# Side-chain replacements in a nanobody against a DUF1883 domain-containing protein

A site built from exposed strands and loops rich in arginine, lysine and glycine poses a difficult chemical problem. It offers little hydrophobic surface, and any polar group buried by a binder must be compensated for the water it loses. A nanobody was modelled against such a site on a DUF1883 domain-containing protein. All structures, and the binding outcomes drawn from them, were computed rather than measured.

Target sequence: MKFVHQREHLNEDDLVVIECSRTCNIRLMNDANFRSFKNGGRHTYHGGAFDRFPAKITVPSSGFWNITIDTVGRKPDKDPGHKPTFSHSIKIVRRSPSQLR

Starting nanobody: QVQLVESGGGLVQPGGSLRLSCAASGIILGIQVGGWYRQAPGKQRELVARSYSSGITDYADSVKGRFTISRDNDKSTVYLQMNSLKPEDTAVYYCNIPAPTPEPGVMISSWGQGTQVTVSS

The two are predicted to dock like this:
């Protein structure tokens, strides 16, 4: 399965804001669940399917997080995965200092 | 936890049809997204079709016009109607229906055992 992947250090209540040119599935996963996701195993995540943008996912705790984006619509047997079949952006909106505890 | 059971596979001739079912057991408060994947021997698992709660559906180019994904939220079931089957459609077909966990905002995704589709040439 092909996907966009970005690993970021995020803080609790930061906001992951995603634009995507197509309907897509967006996941926010810790490292352990990302390994399981890559290996085709059971995993948990925050996020889900989005058909309207910007898509927003609240970061549940401070630490390193893996952001993945995937979609349908690849041409079969033609693109071995070096370039995405869609355009996207990932932006982090940091929680304000008055809300940090 | 949610269990996924694929059924409806079998042996068919080229040009034939099959209807796959994916039944989710456990607590599901509606299907937000459901997808069908397939894996042929020696190949990576590929996404074939996806259905969203909004009514949007997406298909891989190789199956557009031949396959139709549908859903019955009351039965927590996702279907794949496969028409005009070709030998290259031979694969194990898997469904995926992510489910909420008891932890708020957390989804879980797992795989069933799949159902074999064989199109004889």
């Amino acid at each position: 399965m092909k996907f966009v992947h970005q690993r970021e250090h995020l803080n609790e209540d930061d906001l992951v804001v995603i634009e995507c040119s197509r309907t897509c599935n967006i996941r926010l996963m810790n490292d352990a669940n990302f390994r399981s996701f890559k290996n085709g195993g059971r995993h948990t995540y925050h996020g889900g399917a989005f058909d309207r943008f910007p898509a927003k996912i609240t970061v549940p705790s401070s630490g390193f997080w893996n952001i993945t984006i995937d979609t349908v619509g690849r041409k079969p047997d033609k693109d071995p995965g070096h370039k995405p079949t869609f355009s996207h952006s990932i932006k982090i909106v940091r929680r304000s200092p008055s809300q940090l505890r | 936890q949610v269990q996924l059971v694929e059924s409806g596979g079998g042996l068919v001739q080229p040009g034939g049809s099959l209807r796959l079912s994916c039944a989710a057991s456990g607590i599901i408060l509606g299907i937000q997204v459901g997808g069908w994947y397939r894996q042929a021997p020696g190949k990576q698992r590929e996404l074939v079709a996806r259905s969203y709660s909004s009514g949007i559906t997406d298909y891989a180019d190789s199956v557009k016009g031949r396959f139709t994904i549908s859903r019955d939220n009351d039965k927590s079931t996702v279907y794949l109607q496969m028409n005009s089957l070709k030998p290259e459609d031979t694969a194990v077909y898997y469904c995926n229906i992510p489910a909420p966990t008891p932890e708020p905002g957390v989804m879980i995704s797992s795989w069933g055992q799949g159902t074999q589709v064989t199109v004889s040439s």

Numbering runs sequentially along each chain and follows no antibody scheme. Initially, the binder's third complementarity-determining region (CDR3) lay along a target strand, with binder M107 and S109 forming backbone hydrogen bonds to target Y45 and H43. CDR2 lay around target A49, D51 and V72. Each variant was built on and compared with the current lead, the best design up to that point.

## S54D, D58N and P98E

Variant S54D/D58N/P98E gave a large gain in predicted affinity and became the current lead. In CDR3, P98 had only grazed target Y45, whereas E98 hydrogen-bonded to it and formed a salt bridge with target R27. In CDR2, position 58 left target V72 to pack against G73 and R74 and bond to the R74 backbone, while position 54 lost its bond to target D51. The pose shifted, and other contacts lapsed, including binder R50's salt bridge to target D70. Better charge pairing plausibly helped, although no replacement was isolated.

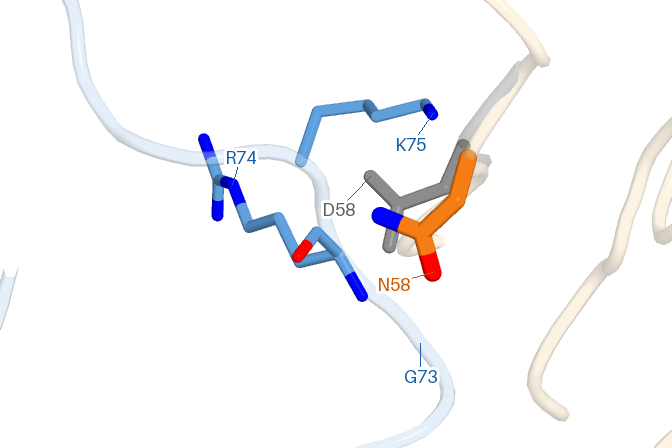
D58N beside target G73, R74 and K75, with the old binder laid onto the new pose (old side chain gray, new orange, target residues blue). Dashes in these pictures mark polar contacts in a single prediction; only those that persist from model to model count as bonds in the text.

## Y52Q, N58F and S109I

Predicted binding after Y52Q, N58F and S109I deteriorated sharply. The variant could not be placed reliably, so its contacts were unknown. In the lead, Y52 had skimmed the target, N58 had bonded to the backbone of target R74, and S109 had paired with target H43. Losing small polar side chains at 58 and 109 may have contributed.

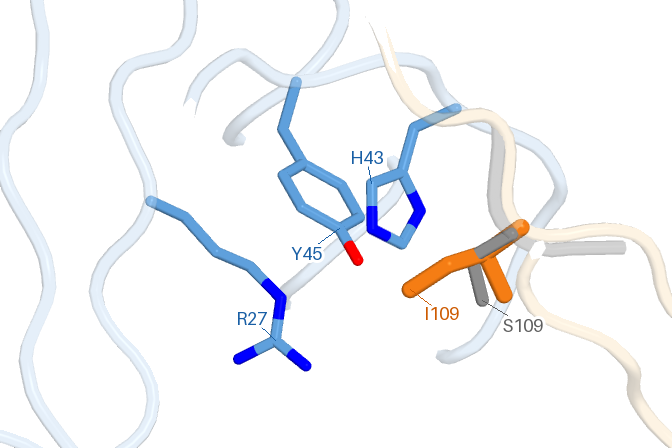
S109I with target R27, H43 and Y45.

## I56E, N58T and P100E

The I56E, N58T and P100E replacements left predicted affinity about the same and were not kept. Position 56, previously without a steady partner, gained a salt bridge to target R74. T58 bonded to the backbone of target G73 instead of R74, and position 100 stayed free. Binder I108 lost its packing against target R42, which may have offset any benefit.

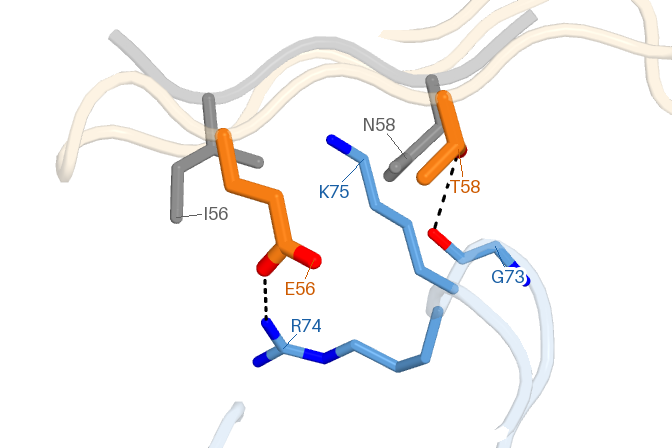
N58T and I56E with target G73, R74 and K75.

## E98K, I108S and S110D

Variant E98K/I108S/S110D suffered a large loss of predicted affinity. No dependable pose emerged. Lysine reversed the charge that had paired with target R27, and serine removed the hydrocarbon that had rested against target R42 and T44; either could have been costly. Binder S110 had made only marginal contact with R42.

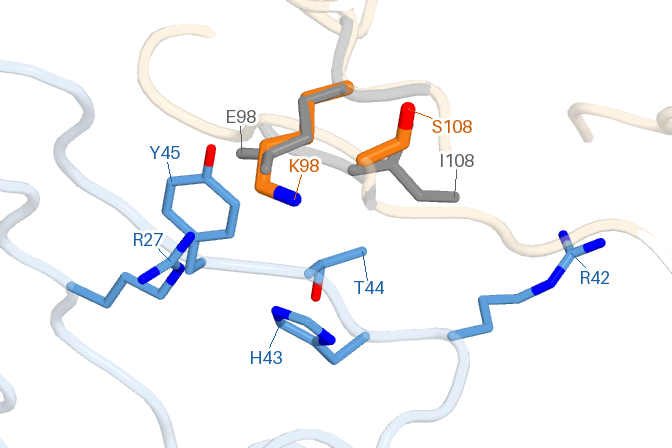
E98K and I108S, laid onto the earlier design's pose, with target R27, R42, H43, T44 and Y45.

## V106T, M107F and I108Q

Modelled binding after V106T, M107F and I108Q deteriorated. T106 only brushed target T44, where valine had packed, while F107 preserved the backbone pairing with target Y45. Q108 still lay against target R42 and T44, and both it and binder S110 gained hydrogen bonds to R42. These bonds perhaps failed to repay the cost of desolvating more polar side chains.

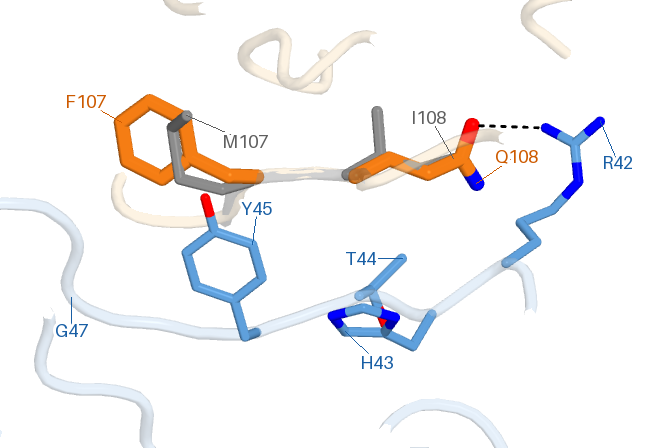
M107F and I108Q with target R42, H43, T44, Y45 and G47.

## Y59Q, G105T and I108H

The Y59Q, G105T and I108H replacements severely compromised predicted affinity. The backbone hydrogen bond from binder G105 to target H46 disappeared with threonine. Position 59 still grazed target K75, and H108 retained contact with target R42 and T44. The missing bond offered one explanation, but histidine may also have been a poor substitute for isoleucine.

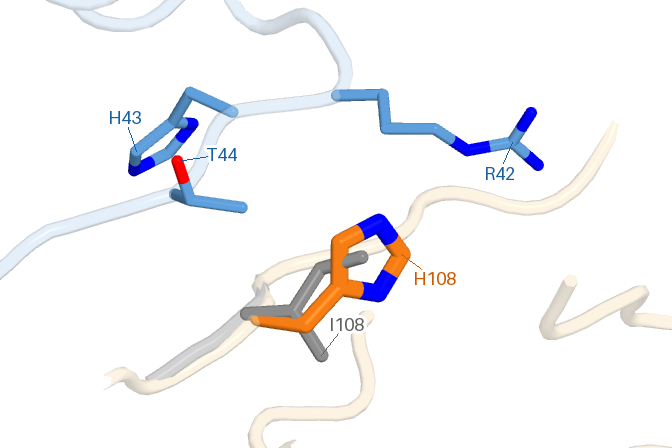
I108H with target R42, H43 and T44.

## G105A, I108V and S110H

Variant G105A/I108V/S110H showed a steep loss of predicted affinity. Its placement was too uncertain to assign contacts. Alanine may have restricted the backbone where glycine had bonded to target H46, and valine shortened the side chain that had met target R42 and T44. Neither effect could be separated from that of histidine at 110, near R42.

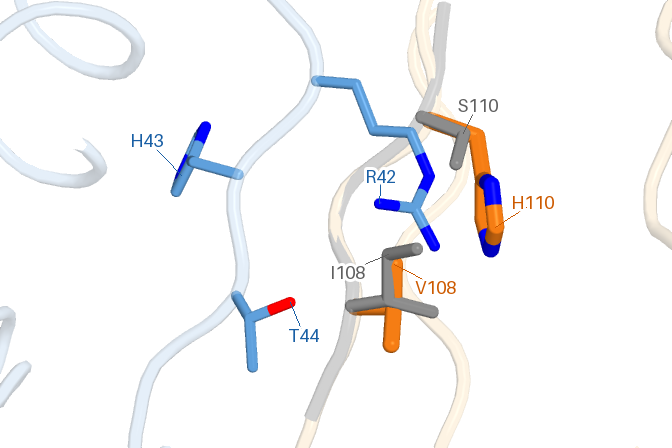
I108V and S110H with target R42, H43 and T44.

## I108Y

Computed binding after I108Y alone deteriorated greatly. Isoleucine had packed against target R42 and T44, whereas tyrosine made only glancing contact with H43 and T44. This isolated binder position 108 as sensitive, and suggested that a long, flat aromatic group could not settle where the branched aliphatic chain had fitted.

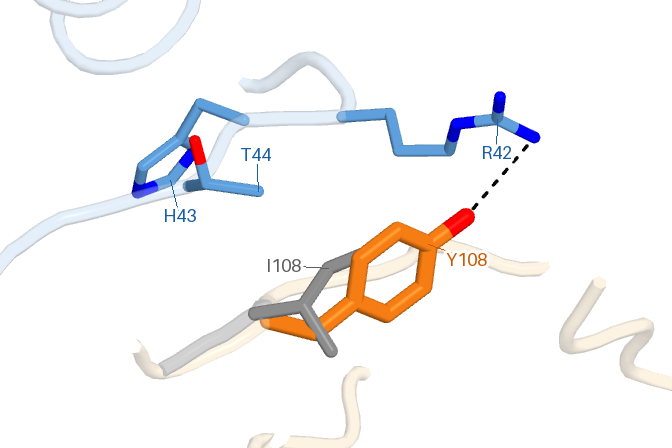
I108Y with target R42, H43 and T44.

## Y52V, N58Q and E98W

The Y52V, N58Q and E98W replacements were predicted to compromise affinity heavily. No credible complex was obtained. Tryptophan could not reproduce the salt bridge from E98 to target R27, a plausible cause. However, shrinking Y52 near target A49 and lengthening the amide that had bonded to target R74 might also have mattered.

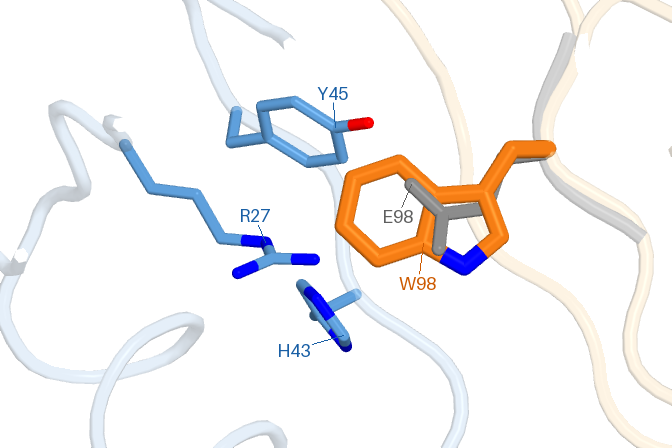
E98W, laid onto the earlier design's pose, with target R27, H43 and Y45.

## V106P

Variant V106P produced a large loss of predicted affinity. The contacts did not explain it: proline kept valine's packing against target T44 and added H46, while binder E98 gained packing against target Y45. Proline lacks an amide hydrogen and constrains the backbone, so it may have strained the segment beside the strand-pairing binder residue M107.

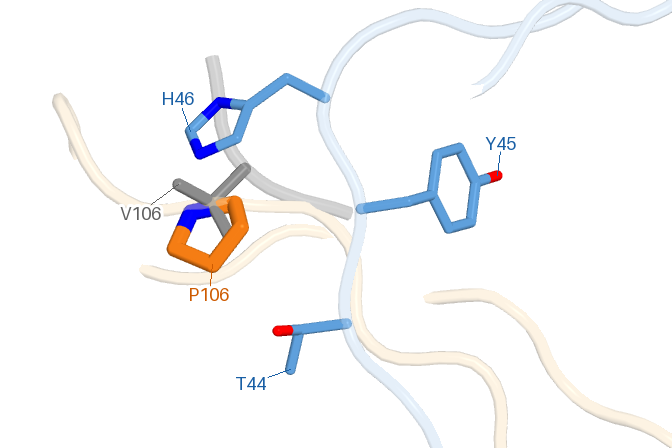
V106P with target T44, Y45 and H46.

## V106A

Predicted binding after V106A remained comparable, and the current lead was retained. Alanine gave up the packing against target T44 and scarcely reached Y45 and H46. Valine's contact therefore seemed dispensable, which supported a backbone explanation for the proline result.

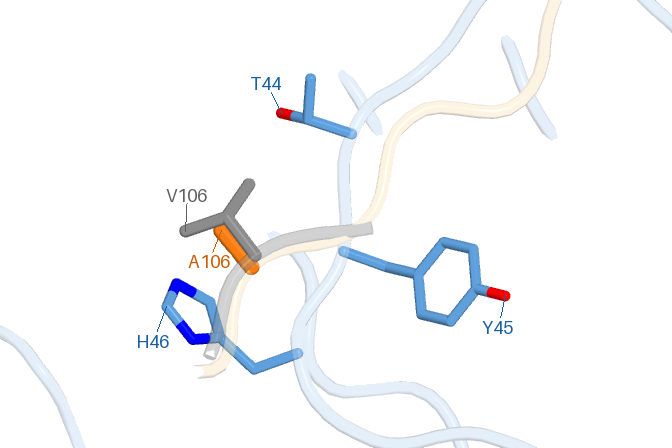
V106A with target T44, Y45 and H46.

## I56V, Y59H and S110L

The I56V, Y59H and S110L replacements left modelled affinity essentially unchanged and were not carried forward. V56 gained a faint contact with target R74, and position 59 lost one with target K75. L110 packed against target R42, which serine had merely brushed, but binder I108 lost its hold on that residue. One hydrophobic contact apparently stood in for another.

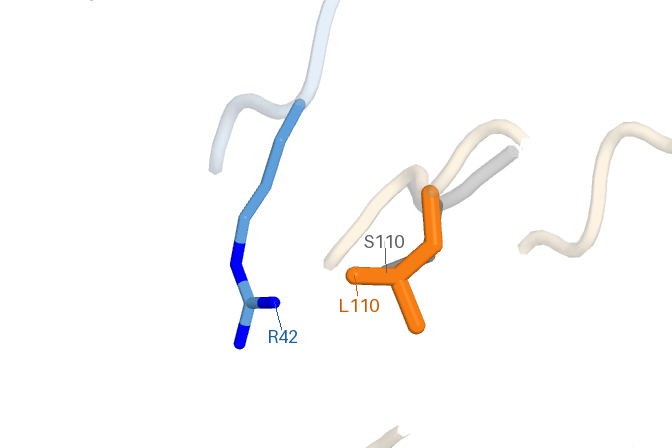
S110L with target R42.

## I56V, I108V and S109Q

Variant I56V/I108V/S109Q incurred a large loss of predicted affinity. The contacts accounted for this poorly. V56 grazed target R74, V108 still met target R42 and T44, and Q109 kept the backbone pairing with target H43 while adding a hydrogen bond to it. Binder D54 gained a salt bridge to target R74, although binder R45 lost its bond to the target G40 backbone. Because I56V had been tolerated in another combination, positions 108 and 109 were the likelier sources.

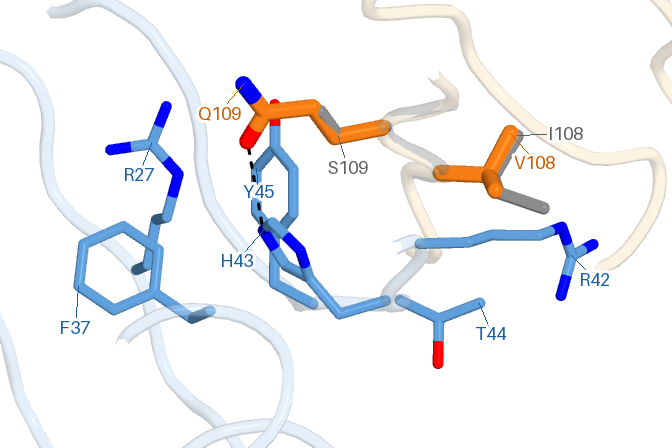
S109Q and I108V with target R27, F37, R42, H43, T44 and Y45.

## Y52F, I56E and V106L

Predicted binding after Y52F, I56E and V106L improved, making this variant the current lead. F52 packed against target A49, G73 and R74, where tyrosine had made only light contact. Unlike isoleucine, E56 engaged the basic loop, through a salt bridge to target R74 and a bond to the K75 backbone. L106 extended its packing from target T44 to Y45 and H46. Closer packing and charge pairing may have acted together, since an earlier combination containing I56E had brought no gain.

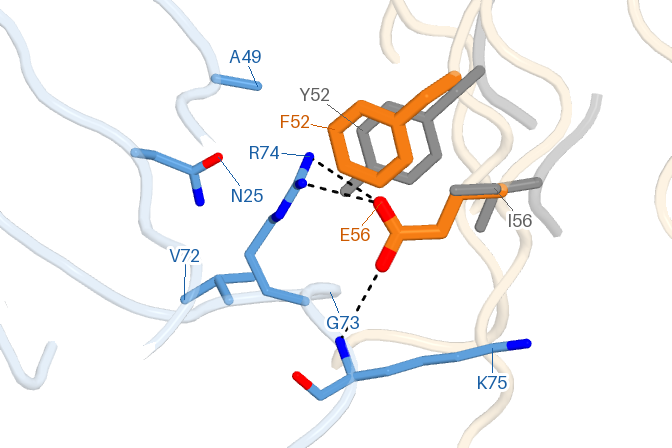
Y52F and I56E with target N25, A49, V72, G73, R74 and K75.

## S110R

The S110R replacement severely compromised computed affinity. Serine had hardly touched target R42, whereas arginine lay against it and brought like charges together. Leucine had been tolerated here in an earlier combination, so repulsion was a more persuasive explanation than added bulk alone.

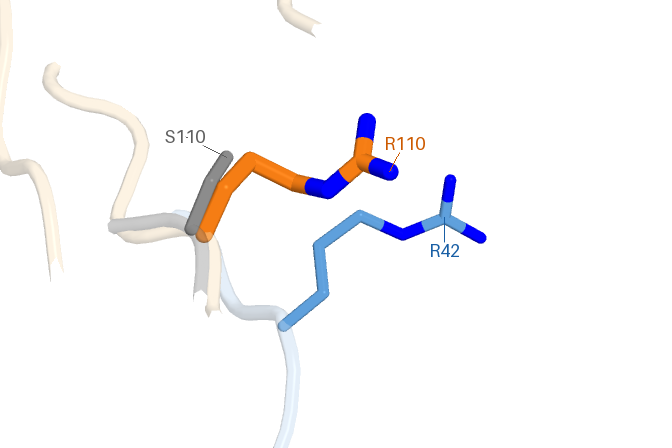
S110R with target R42.

## N58D

Variant N58D showed a loss of predicted affinity. In the current lead, asparagine packed against target G73 and K75; aspartate barely reached them, and binder E56 lost its salt bridge to target R74. A basic loop evidently did not reward every added acid. With D54 and E56 already in CDR2, another carboxylate may have crowded the negative charges or been costly to desolvate.

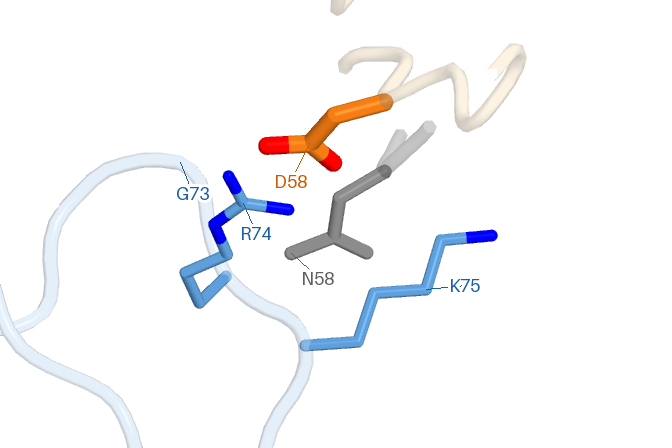
N58D with target G73, R74 and K75.

## G105F, L106F and S109N

Modelled binding after G105F, L106F and S109N deteriorated sharply. F105 kept the backbone bond to target H46 and added packing, and N109 preserved the pairing with target H43. F106, however, left target T44, Y45 and H46 for P60. An aromatic ring may have been too large for leucine's position, although the other replacements could not be excluded as causes.

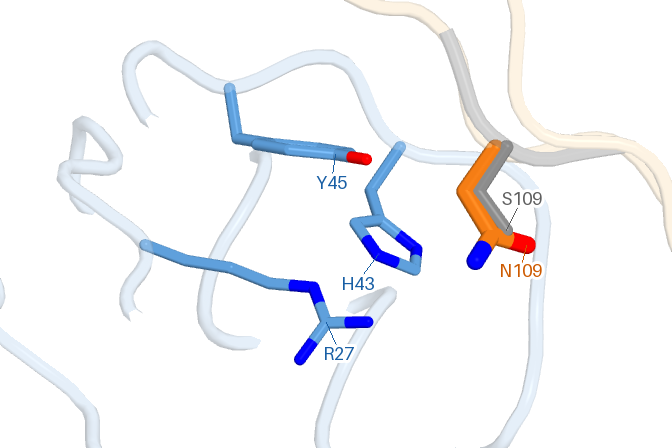
S109N with target R27, H43 and Y45.

## V33Y

The V33Y replacement boosted predicted affinity and was adopted into the current lead. This CDR1 valine had no stable target contact in the preceding lead, whereas tyrosine packed against target G48 and A49 and hydrogen-bonded to the A49 backbone. Those small residues presumably left room for a long side chain with a polar tip. Nearby contacts also rearranged: binder L47 met target G73, binder R50 bonded to target N25 and the G73 backbone instead of V72, and binder E56 lost its salt bridge to target R74.

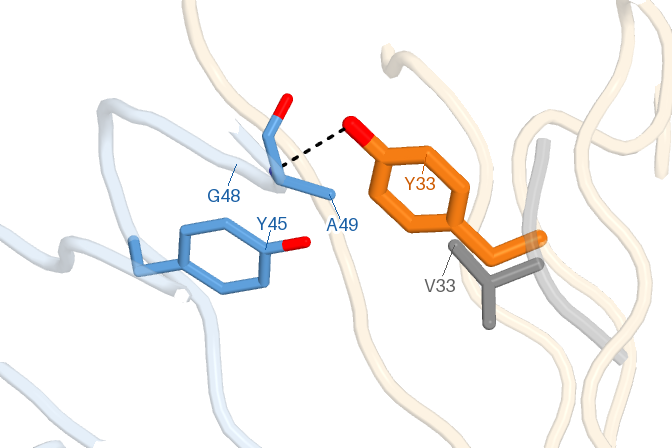
V33Y with target Y45, G48 and A49.

## F52Y, E98D and L106V

Variant F52Y/E98D/L106V gave a loss of predicted affinity. D98 still hydrogen-bonded to target Y45 but lacked the salt bridge to R27, probably because aspartate was too short. V106 retained only target T44. Y52 exchanged packing against target K75 for a bond to the G73 backbone, while binder R50 lost its bonds to target N25 and G73. The cost could not be assigned to any one replacement.

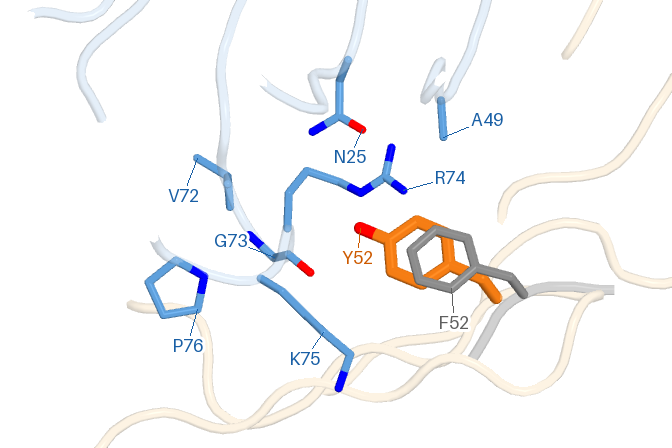
F52Y with target N25, A49, V72, G73, R74, K75 and P76.

## The resulting design and the preferences of the site

The best design overall carried V33Y, Y52F, S54D, I56E, D58N, P98E and V106L. Its interface was modelled with confidence, and its predicted binding far exceeded that of the starting nanobody.

Final sequence: QVQLVESGGGLVQPGGSLRLSCAASGIILGIQYGGWYRQAPGKQRELVARSFSDGETNYADSVKGRFTISRDNDKSTVYLQMNSLKPEDTAVYYCNIEAPTPEPGLMISSWGQGTQVTVSS

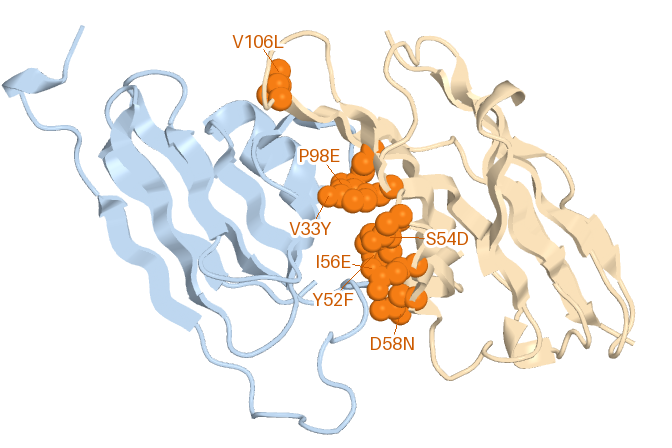
The whole final complex, with the target pale blue, the binder pale orange and side chains that differ from the start as orange spheres.

The predictions favored a CDR3 whose backbone followed the target strand, with binder G105, M107 and S109 bonded to target H46, Y45 and H43, respectively. Aliphatic side chains accompanied this pairing: isoleucine at 108 against target R42 and T44, and leucine at the more tolerant position 106. Glutamate at 98 had the charge and reach to engage target R27 and Y45, although it was never tested alone.

Elsewhere, the models favored tyrosine at binder position 33 against target G48 and A49, the only gain traced to a single replacement, and a neutral polar residue at 58. As parts of combinations, they also favored phenylalanine at 52 and acids at 54 and 56. In the final complex, both acids paired with target K75, and E56 also reached target K78.

The predictions argued most directly against proline at binder position 106, tyrosine at 108, arginine at 110 and aspartate at 58. Every variant that replaced E98, G105, I108 or S109 also fared worse, mostly alongside other replacements, so the models favored leaving those residues intact.